Nanobody variants against a TIGR02444 family protein

The target was a TIGR02444 family protein from Alteromonadaceae.

Target sequence: MTSAPELTPALFWQHSLAVYAKPGVASACLTLQDDYQVNVNLLLFYQWCYCNQVRVRPSLNNALNTVISQTDAAIQAHREVRRKAKGTSNYEQLKQDELSLEAAQQAALVEAYHHRLPEPEGEREIEQLGIESLYHWLALPTTTETTTLINTVLKA

Starting nanobody, numbered sequentially along the chain: QVQLQESGGGLVQPGGSLRLSCAASGFTFSIVAMRWYRQAPGEEREFVAFIIVVDGDTNYADSVKGRFTISRDNGKNTLYLQMNSLKPEDTAVYFCVALSFLDPESWGQGTQVTVSS

In silico complex, binder last:
Amino acid sequence: MTSAPELTPALFWQHSLAVYAKPGVASACLTLQDDYQVNVNLLLFYQWCYCNQVRVRPSLNNALNTVISQTDAAIQAHREVRRKAKGTSNYEQLKQDELSLEAAQQAALVEAYHHRLPEPEGEREIEQLGIESLYHWLALPTTTETTTLINTVLKA
Amino acid sequence: QVQLQESGGGLVQPGGSLRLSCAASGFTFSIVAMRWYRQAPGEEREFVAFIIVVDGDTNYADSVKGRFTISRDNGKNTLYLQMNSLKPEDTAVYFCVALSFLDPESWGQGTQVTVSS
């Protein structure tokens, strides 16, 4: 019997830091965030799935995007506050608080993953294609730039 | 904001050794990787080595493998680069770089290493 790899909030956080630390990945993530409105925690979750051969079926993908829709506004609002505080004594604490919100969003993604129901036996959904489906889910155009950025992150 | 201060540079003869240090201070808890880069006059910055904080995994440019060792001291937030068997082509300004999660890289001021030929 083959089971999906174990995932906890701590394991996902550690995985995310290790992947982000690889050459080129941080720059790719920030470009995707700033220029293409990609949520980096969601991208890193897809990357974990890619590396561990975990399929992202529609029910899982819907749960992941629900987490983002419920949590990301607070992060964006806090990020605006932090950016306006640049150069003040509060800036470092605001960065810590923002990072805690990022970690909480990751934990929520892991919870969504664990609360997904197994697919019923005998039911076969169309396999979610790896890289091609990802462009659709992230609302990304398929260009040389986006392909390079995505490949840098996924294959880290 | 992370502040980085390199030290330990200097003049050394070919075949000699030198140990660079980089003290990280300020907002260090989110640092995910630390790296050494170097830049010779008139050239682009060159990757030398990195260490990943969470698992201690390291990687080196081919030109320094077997001669250089990157390490860090978690208790003092200090990055090291032990450089052995130094060659004239290792002459450069060496930069310490810290990468924090979801944040741009922070760079030190650099420390000069000169290997006389």

All structures here were modelled, and every statement about binding is a prediction drawn from those models rather than a measurement.

The first variant put glycine in place of Leu102 and methionine in place of Pro104, both in the nanobody's CDR3. Leu102 had packed against target Tyr20, Val40 and Glu102, with a backbone hydrogen bond to Tyr20, while Pro104 grazed target Leu30. The modelled interaction got weaker. No reliable pose emerged, though losing the leucine's packing and loosening the loop could both have contributed.

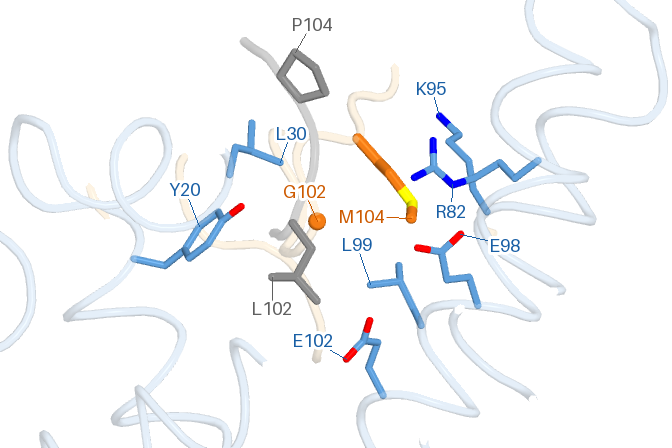
Glycine and methionine in place of Leu102 and Pro104 near target Tyr20, Leu30 and Glu102, with old side chains gray, new ones orange and target residues blue. Throughout, dashed lines are the polar contacts of just the one model drawn; some don't hold up in repeat predictions, and the text doesn't count them.

Next, the nanobody received leucine in place of Phe29, tryptophan in place of Ile52 and threonine in place of Asp103. These had respectively packed on target Gln96 and Leu99, packed on Ala18 and Ala21, and formed a salt bridge with Lys95. The combination was predicted to weaken binding. The complex could not be modelled confidently, leaving crowding by tryptophan and loss of the charge as possible causes.

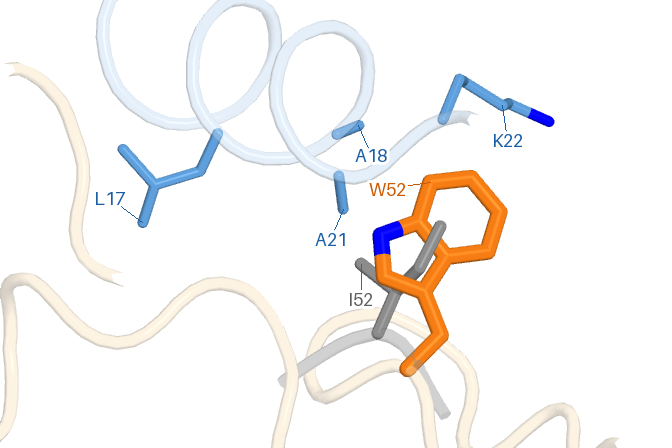
Tryptophan in place of Ile52, with target Leu17, Ala18, Ala21 and Lys22.

A single mutation put phenylalanine in place of the nanobody's Leu99, a CDR3 residue resting on target Tyr20, Ala21 and Ala26. Predicted binding weakened, and the pose became uncertain. A rigid ring may fit this patch less well than leucine does.

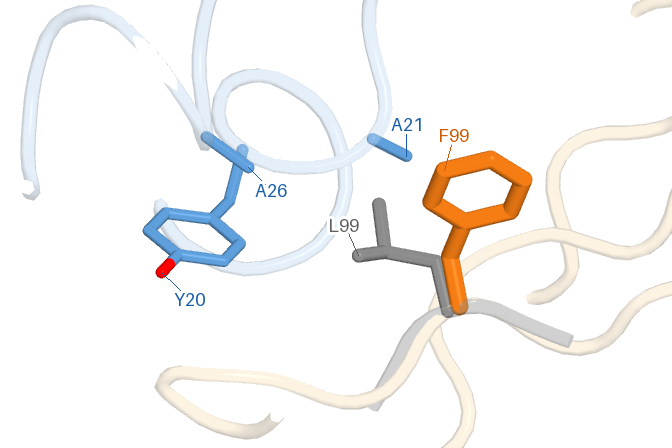
Phenylalanine in place of Leu99, beside target Tyr20, Ala21 and Ala26.

Another variant carried tryptophan in place of both Val32 and Leu99, and valine in place of Phe101. Val32, in CDR1, had touched target Leu17, and Leu99 the patch around target Tyr20. Phe101 had nestled among target Trp13, Leu17, Tyr20, Leu44 and Leu99. The modelled interaction got weaker, with no dependable pose. Valine probably underfilled that hydrophobic pocket, but either tryptophan could also have interfered.

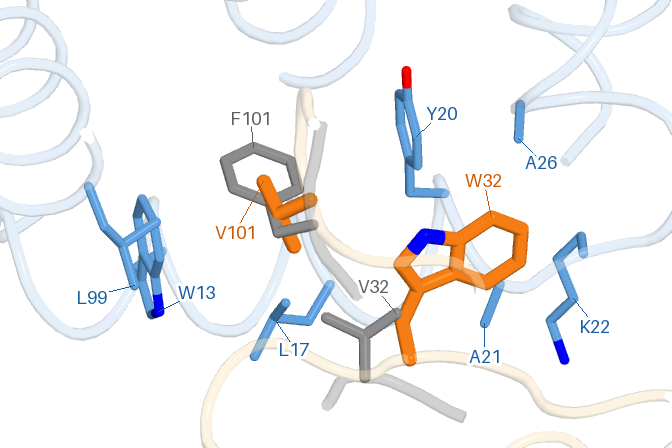
Valine in place of Phe101 and tryptophan in place of Val32, near target Trp13, Leu17 and Tyr20.

Aspartate in place of Phe27, lysine in place of Leu99 and tyrosine in place of Phe101 were then tried together. Phe27, in CDR1, had lain against target Glu92 and Lys95, and the other two on the hydrophobic surface around target Tyr20. This was predicted to weaken binding. No convincing pose was found, although burying a charge or a hydroxyl on that surface would plausibly be costly.

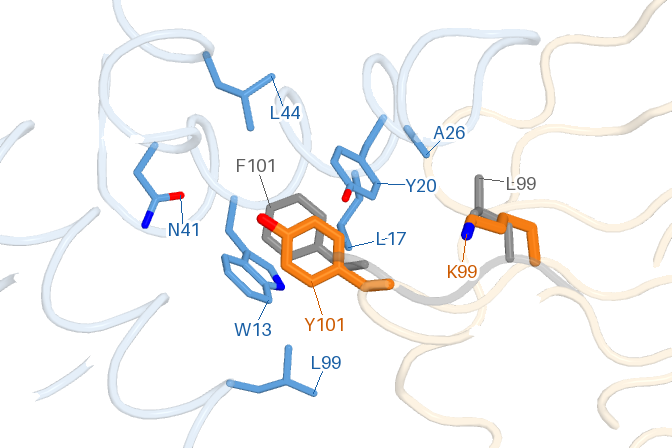
Tyrosine in place of Phe101 and lysine in place of Leu99, near target Trp13, Tyr20, Ala26 and Leu44.

Glycine in place of Phe27 removed the nanobody ring that had packed on target Glu92 and Lys95. The modelled interaction got much stronger, and this variant became the current lead. Gly27 hydrogen-bonded to Glu92 through its backbone, while the nanobody's Phe29 gained packing on Lys95 and Phe101 gained a backbone hydrogen bond to it. Removing the ring apparently let both loops settle against this helix.

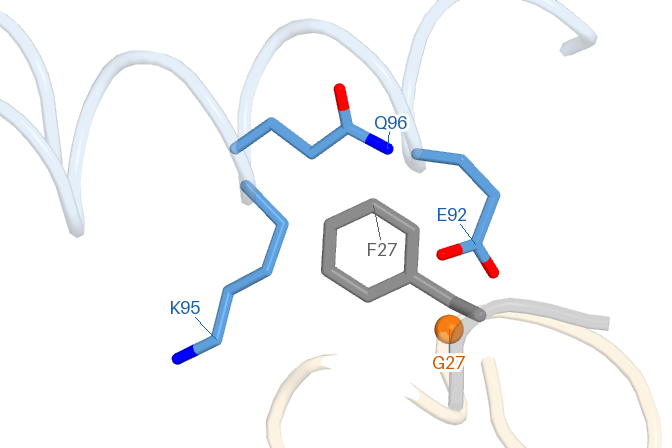
Glycine in place of Phe27, with target Glu92, Lys95 and Gln96.

On that background came proline in place of Val54, a CDR2 residue packed on target Gln14 and Ala18. Binding was predicted to weaken. Proline touched target Leu17 instead, and although the nanobody's Phe29 gained contact with Glu92 and Ile52 with Ala18, these seemingly did not make up for the valine's fit along the helix.

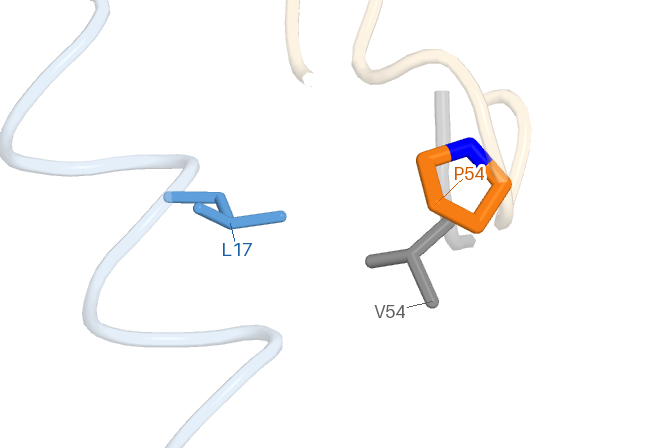
Proline in place of Val54 near target Leu17, with the old nanobody laid onto the new pose.

The following variant had leucine in place of Val53, isoleucine in place of Val54 and glutamate in place of Pro104. Val53 had made no lasting contact, Val54 lay on target Gln14 and Ala18, and Pro104 brushed target Leu30. The modelled interaction became much stronger, and all three mutations entered the current lead. Leu53 still made no steady contact, but Ile54 added Leu17 to the valine's partners, and Glu104 packed on Leu30 and formed a salt bridge with target Lys86. In CDR3, Phe101 gained packing on target Ser16, and Asp103 a backbone hydrogen bond to Tyr20. Fuller packing and the new charge pair may both have helped.

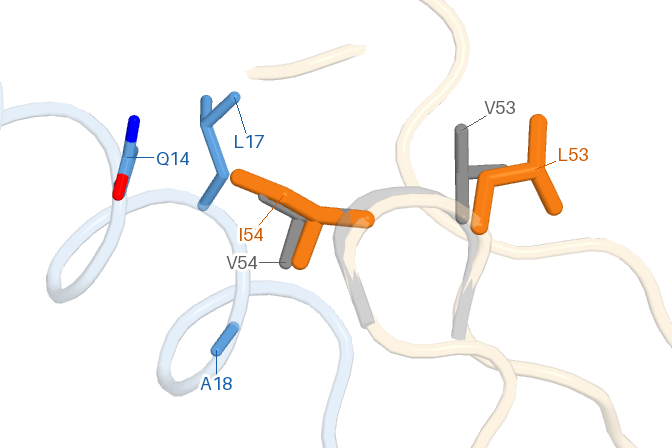
Isoleucine in place of Val54 and leucine in place of Val53, with target Gln14, Leu17 and Ala18.

Leucine in place of Ser30, tyrosine in place of Asp55 and alanine in place of Asp103 came next. Ser30 had skimmed target Leu99, and Asp55 had no steady partner. Asp103 had a salt bridge with target Arg82, hydrogen bonds to Tyr91 and Tyr20, and packing on Lys95. Predicted binding weakened sharply. The new leucine reached target Trp13 and Leu99 and the tyrosine reached Ala18, but Ala103 kept only its backbone bond to Tyr20. The nanobody's Phe101 and Leu102 also lost their backbone bonds to Lys95, so the damaged polar network probably outweighed the added packing.

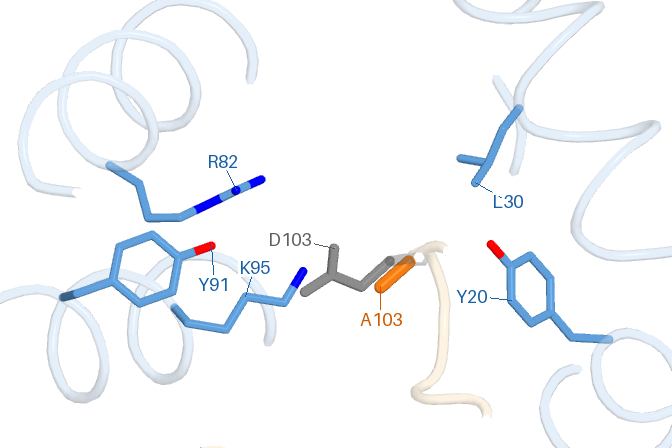
Alanine in place of Asp103, with target Tyr20, Arg82, Tyr91 and Lys95.

Within CDR3, isoleucine was tried in place of Leu99 and valine in place of Leu102. The former leucine had packed on target Tyr20, Ala21 and Ala26, the latter on Tyr20, Val40 and Glu102. The modelled interaction got much weaker. Ile99 held only Tyr20, Val102 kept its backbone bonds but lost its packing, and Asp103 lost its backbone bond to Tyr20. Despite small gains elsewhere, side chains that branch near the backbone seemed to lack leucine's reach.

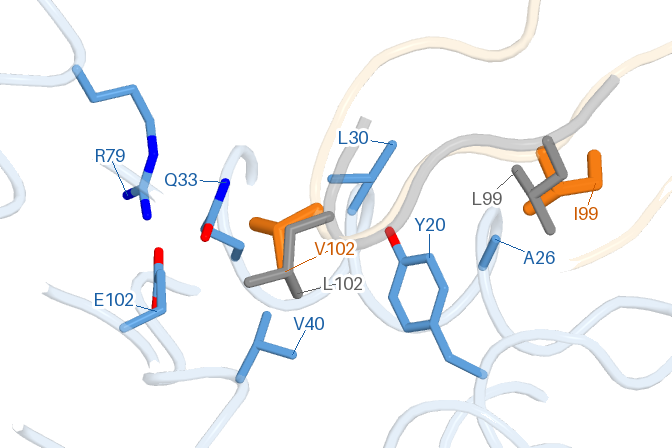
Valine in place of Leu102 and isoleucine in place of Leu99, near target Tyr20, Ala26, Val40 and Glu102.

Threonine in place of Asp55 was paired with proline in place of Ser100. In the nanobody, Asp55 had no steady contact and Ser100 only grazed target Tyr20. The pair was predicted to strengthen binding, and the variant became the current lead. Thr55 brushed target Ala18 and Pro100 brushed Tyr20, too little to explain the gain. Proline may have steadied CDR3, but its effect was not separated from threonine's.

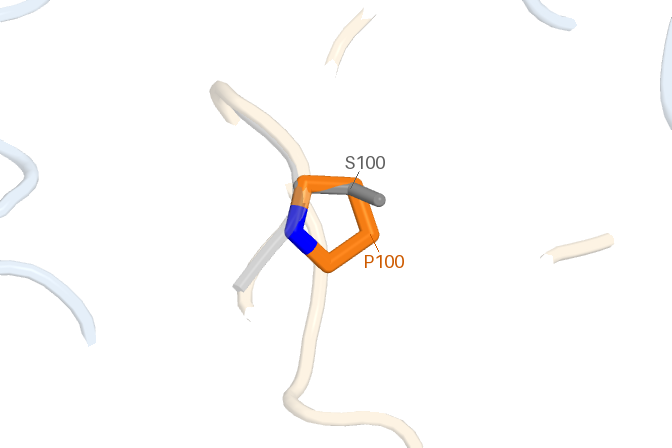
Proline in place of Ser100, with no target residue close enough to be drawn.

Leucine in place of Phe101 and alanine in place of Leu102 shortened neighbouring CDR3 side chains. Phe101 had packed on target Trp13, Ser16, Leu17, Tyr20 and Leu44, and Leu102 on Tyr20, Val40 and Glu102. The modelled interaction got far weaker. Leu101 touched only target Leu17, Tyr20 and Leu99, Ala102 touched only Lys95, and both positions lost their backbone hydrogen bonds. New polar contacts elsewhere apparently could not compensate for an underfilled core.

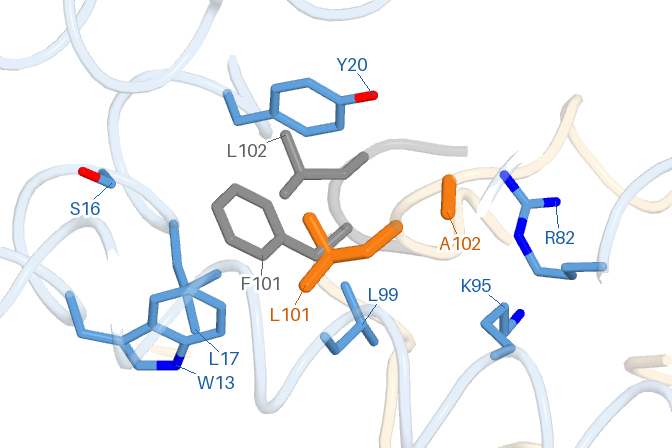
Leucine in place of Phe101 and alanine in place of Leu102, near target Trp13, Leu17, Tyr20 and Lys95.

A further variant put phenylalanine in place of Gly27, alanine in place of Pro100 and glutamate in place of Asp103. Gly27 had bonded to target Glu92, Pro100 had grazed Tyr20, and Asp103 had salt bridges with Arg82 and Lys95. Binding was predicted to weaken greatly. The restored ring packed on target Glu92, Lys95 and Leu99, but the nanobody's Phe29 lost Lys95. Ala100 still grazed Tyr20, while Glu103 kept the Lys95 bridge and lost Arg82. Both the returning bulk and the longer acid were plausible causes.

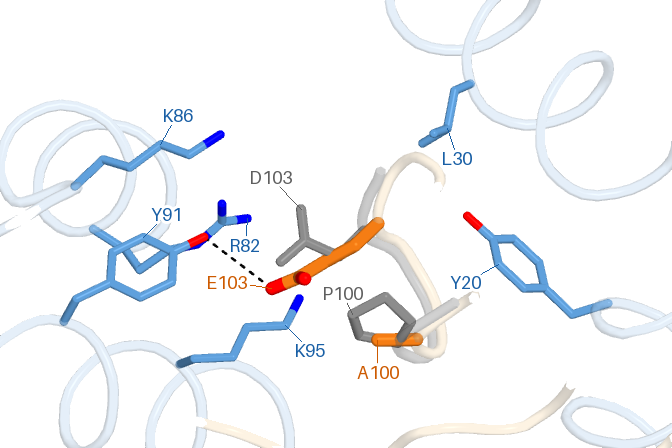
Glutamate in place of Asp103 and alanine in place of Pro100, with target Tyr20, Arg82, Tyr91 and Lys95.

The nanobody then received leucine in place of Ala33, which had packed on target Ala21, and tyrosine in place of Glu104, which had paired with target Lys86. The modelled interaction weakened considerably. Tyr104 packed on target Leu30 and hydrogen-bonded to Asp34, but the salt bridge was gone. Leu33 hardly touched Ala21, and the nanobody's Arg35, Ile52 and Ile54 lost contacts with Ala21, Lys22 and Leu17 respectively. The larger leucine may have pushed this face away.

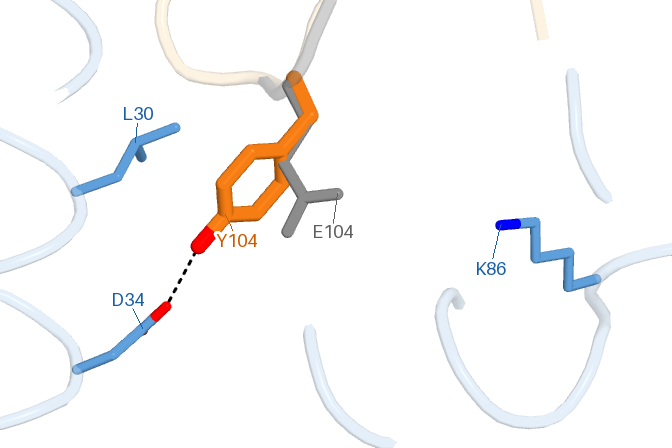
Tyrosine in place of Glu104, with target Leu30, Asp34 and Lys86.

Leucine in place of Ile52 changed only the branching of a CDR2 side chain that lay on target Ala21 and Lys22. It was predicted to weaken binding. Leu52 packed on Ala18 instead, and the nanobody's Ala33, Phe50 and Ile54 lost their hold on Ala21, Pro23 and Ala18 respectively. Isoleucine's shape seemed to keep its neighbours seated.

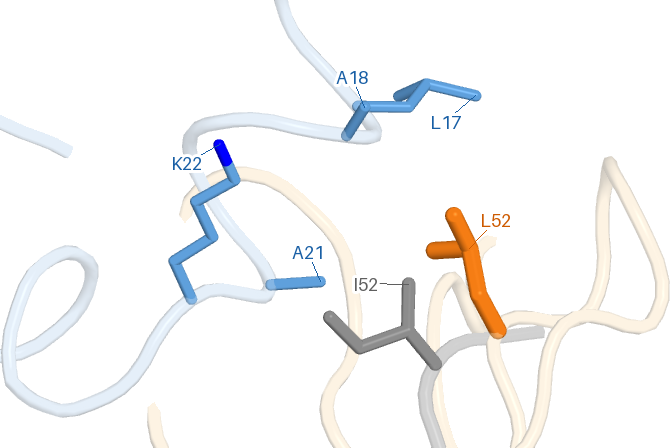
Leucine in place of Ile52, with target Leu17, Ala18, Ala21 and Lys22.

Leucine in place of Ile52 was also combined with isoleucine in place of Gly26 and serine in place of Asp103. Ile52 had rested on target Ala21 and Lys22, Gly26 had grazed Glu92, and Asp103 had engaged Arg82, Tyr91 and Lys95. The modelled interaction got much weaker. Leu52 again moved to Ala18, and Ser103 hydrogen-bonded to Tyr20 and Lys95 but could form no salt bridges. Ile26 added nothing, while Gly27 lost its bond to Glu92 and Phe29 lost packing. The lost charge and a disturbed CDR1 probably compounded the leucine's cost.

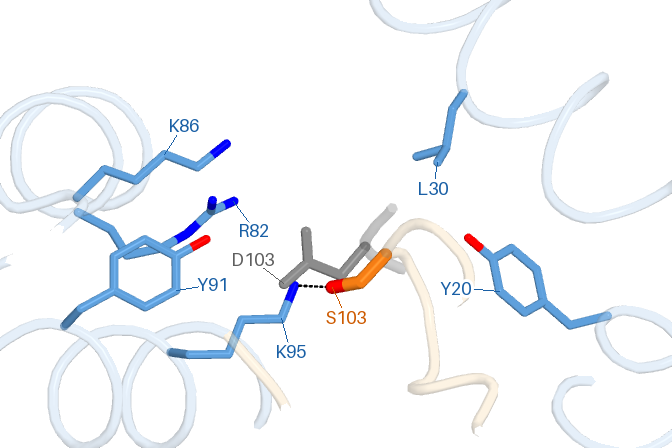
Serine in place of Asp103, with target Tyr20, Arg82, Tyr91 and Lys95.

Leucine in place of Gly26, asparagine in place of Ser30 and lysine in place of Phe101 made up another variant. The nanobody's Gly26 and Ser30 had lightly touched target Glu92 and Leu99, whereas Phe101 filled the pocket by Trp13 and Tyr20. Predicted binding became far weaker, and no trustworthy pose remained. A charge in that hydrophobic pocket was the likeliest cause, though it was not tested alone.

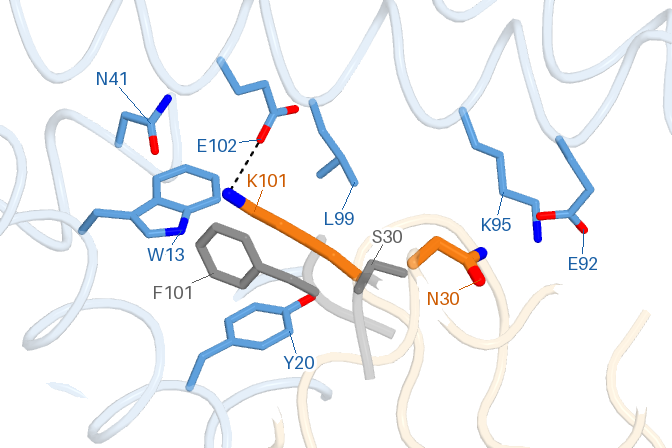
Lysine in place of Phe101 and asparagine in place of Ser30, near target Trp13, Tyr20, Lys95 and Leu99.

The best design overall carried Gly27, Leu53, Ile54, Thr55, Pro100 and Glu104. Its interface was modelled with confidence, and it was predicted to bind much more strongly than the starting nanobody.

Final sequence: QVQLQESGGGLVQPGGSLRLSCAASGGTFSIVAMRWYRQAPGEEREFVAFIILITGDTNYADSVKGRFTISRDNGKNTLYLQMNSLKPEDTAVYFCVALPFLDEESWGQGTQVTVSS

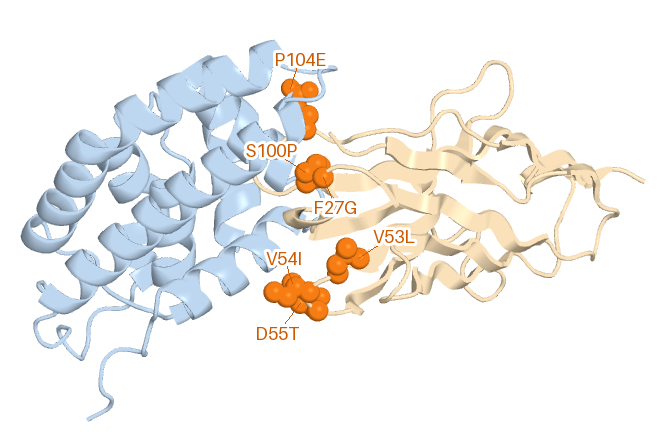
The final complex, with the target pale blue, the nanobody pale orange and side chains that differ from the start as orange spheres.

Taken together, the predictions favored a hydrophobic CDR3 core around target Tyr20, with phenylalanine at nanobody position 101 in the pocket lined by Trp13, Leu17 and Leu44, and leucines at 99 and 102. Beside it they favored acids, with Asp103 facing target Arg82, Tyr91 and Lys95, and Glu104 facing Lys86. Along the target stretch from Gln14 to Pro23, they favored isoleucines at nanobody positions 52 and 54 and a small residue at 33, supported by Val32, Arg35 and Phe50. Glycine at 27 appeared to leave Phe29 room to pack on target Lys95, and Thr55 and Pro100 were favored as a pair.

Single mutations argued against phenylalanine at nanobody positions 27 and 99, leucine at 52 and proline at 54. Less directly, since these changes came in combinations, the predictions disfavored shrinking the CDR3 core, putting charge into it, or replacing either acid beside it.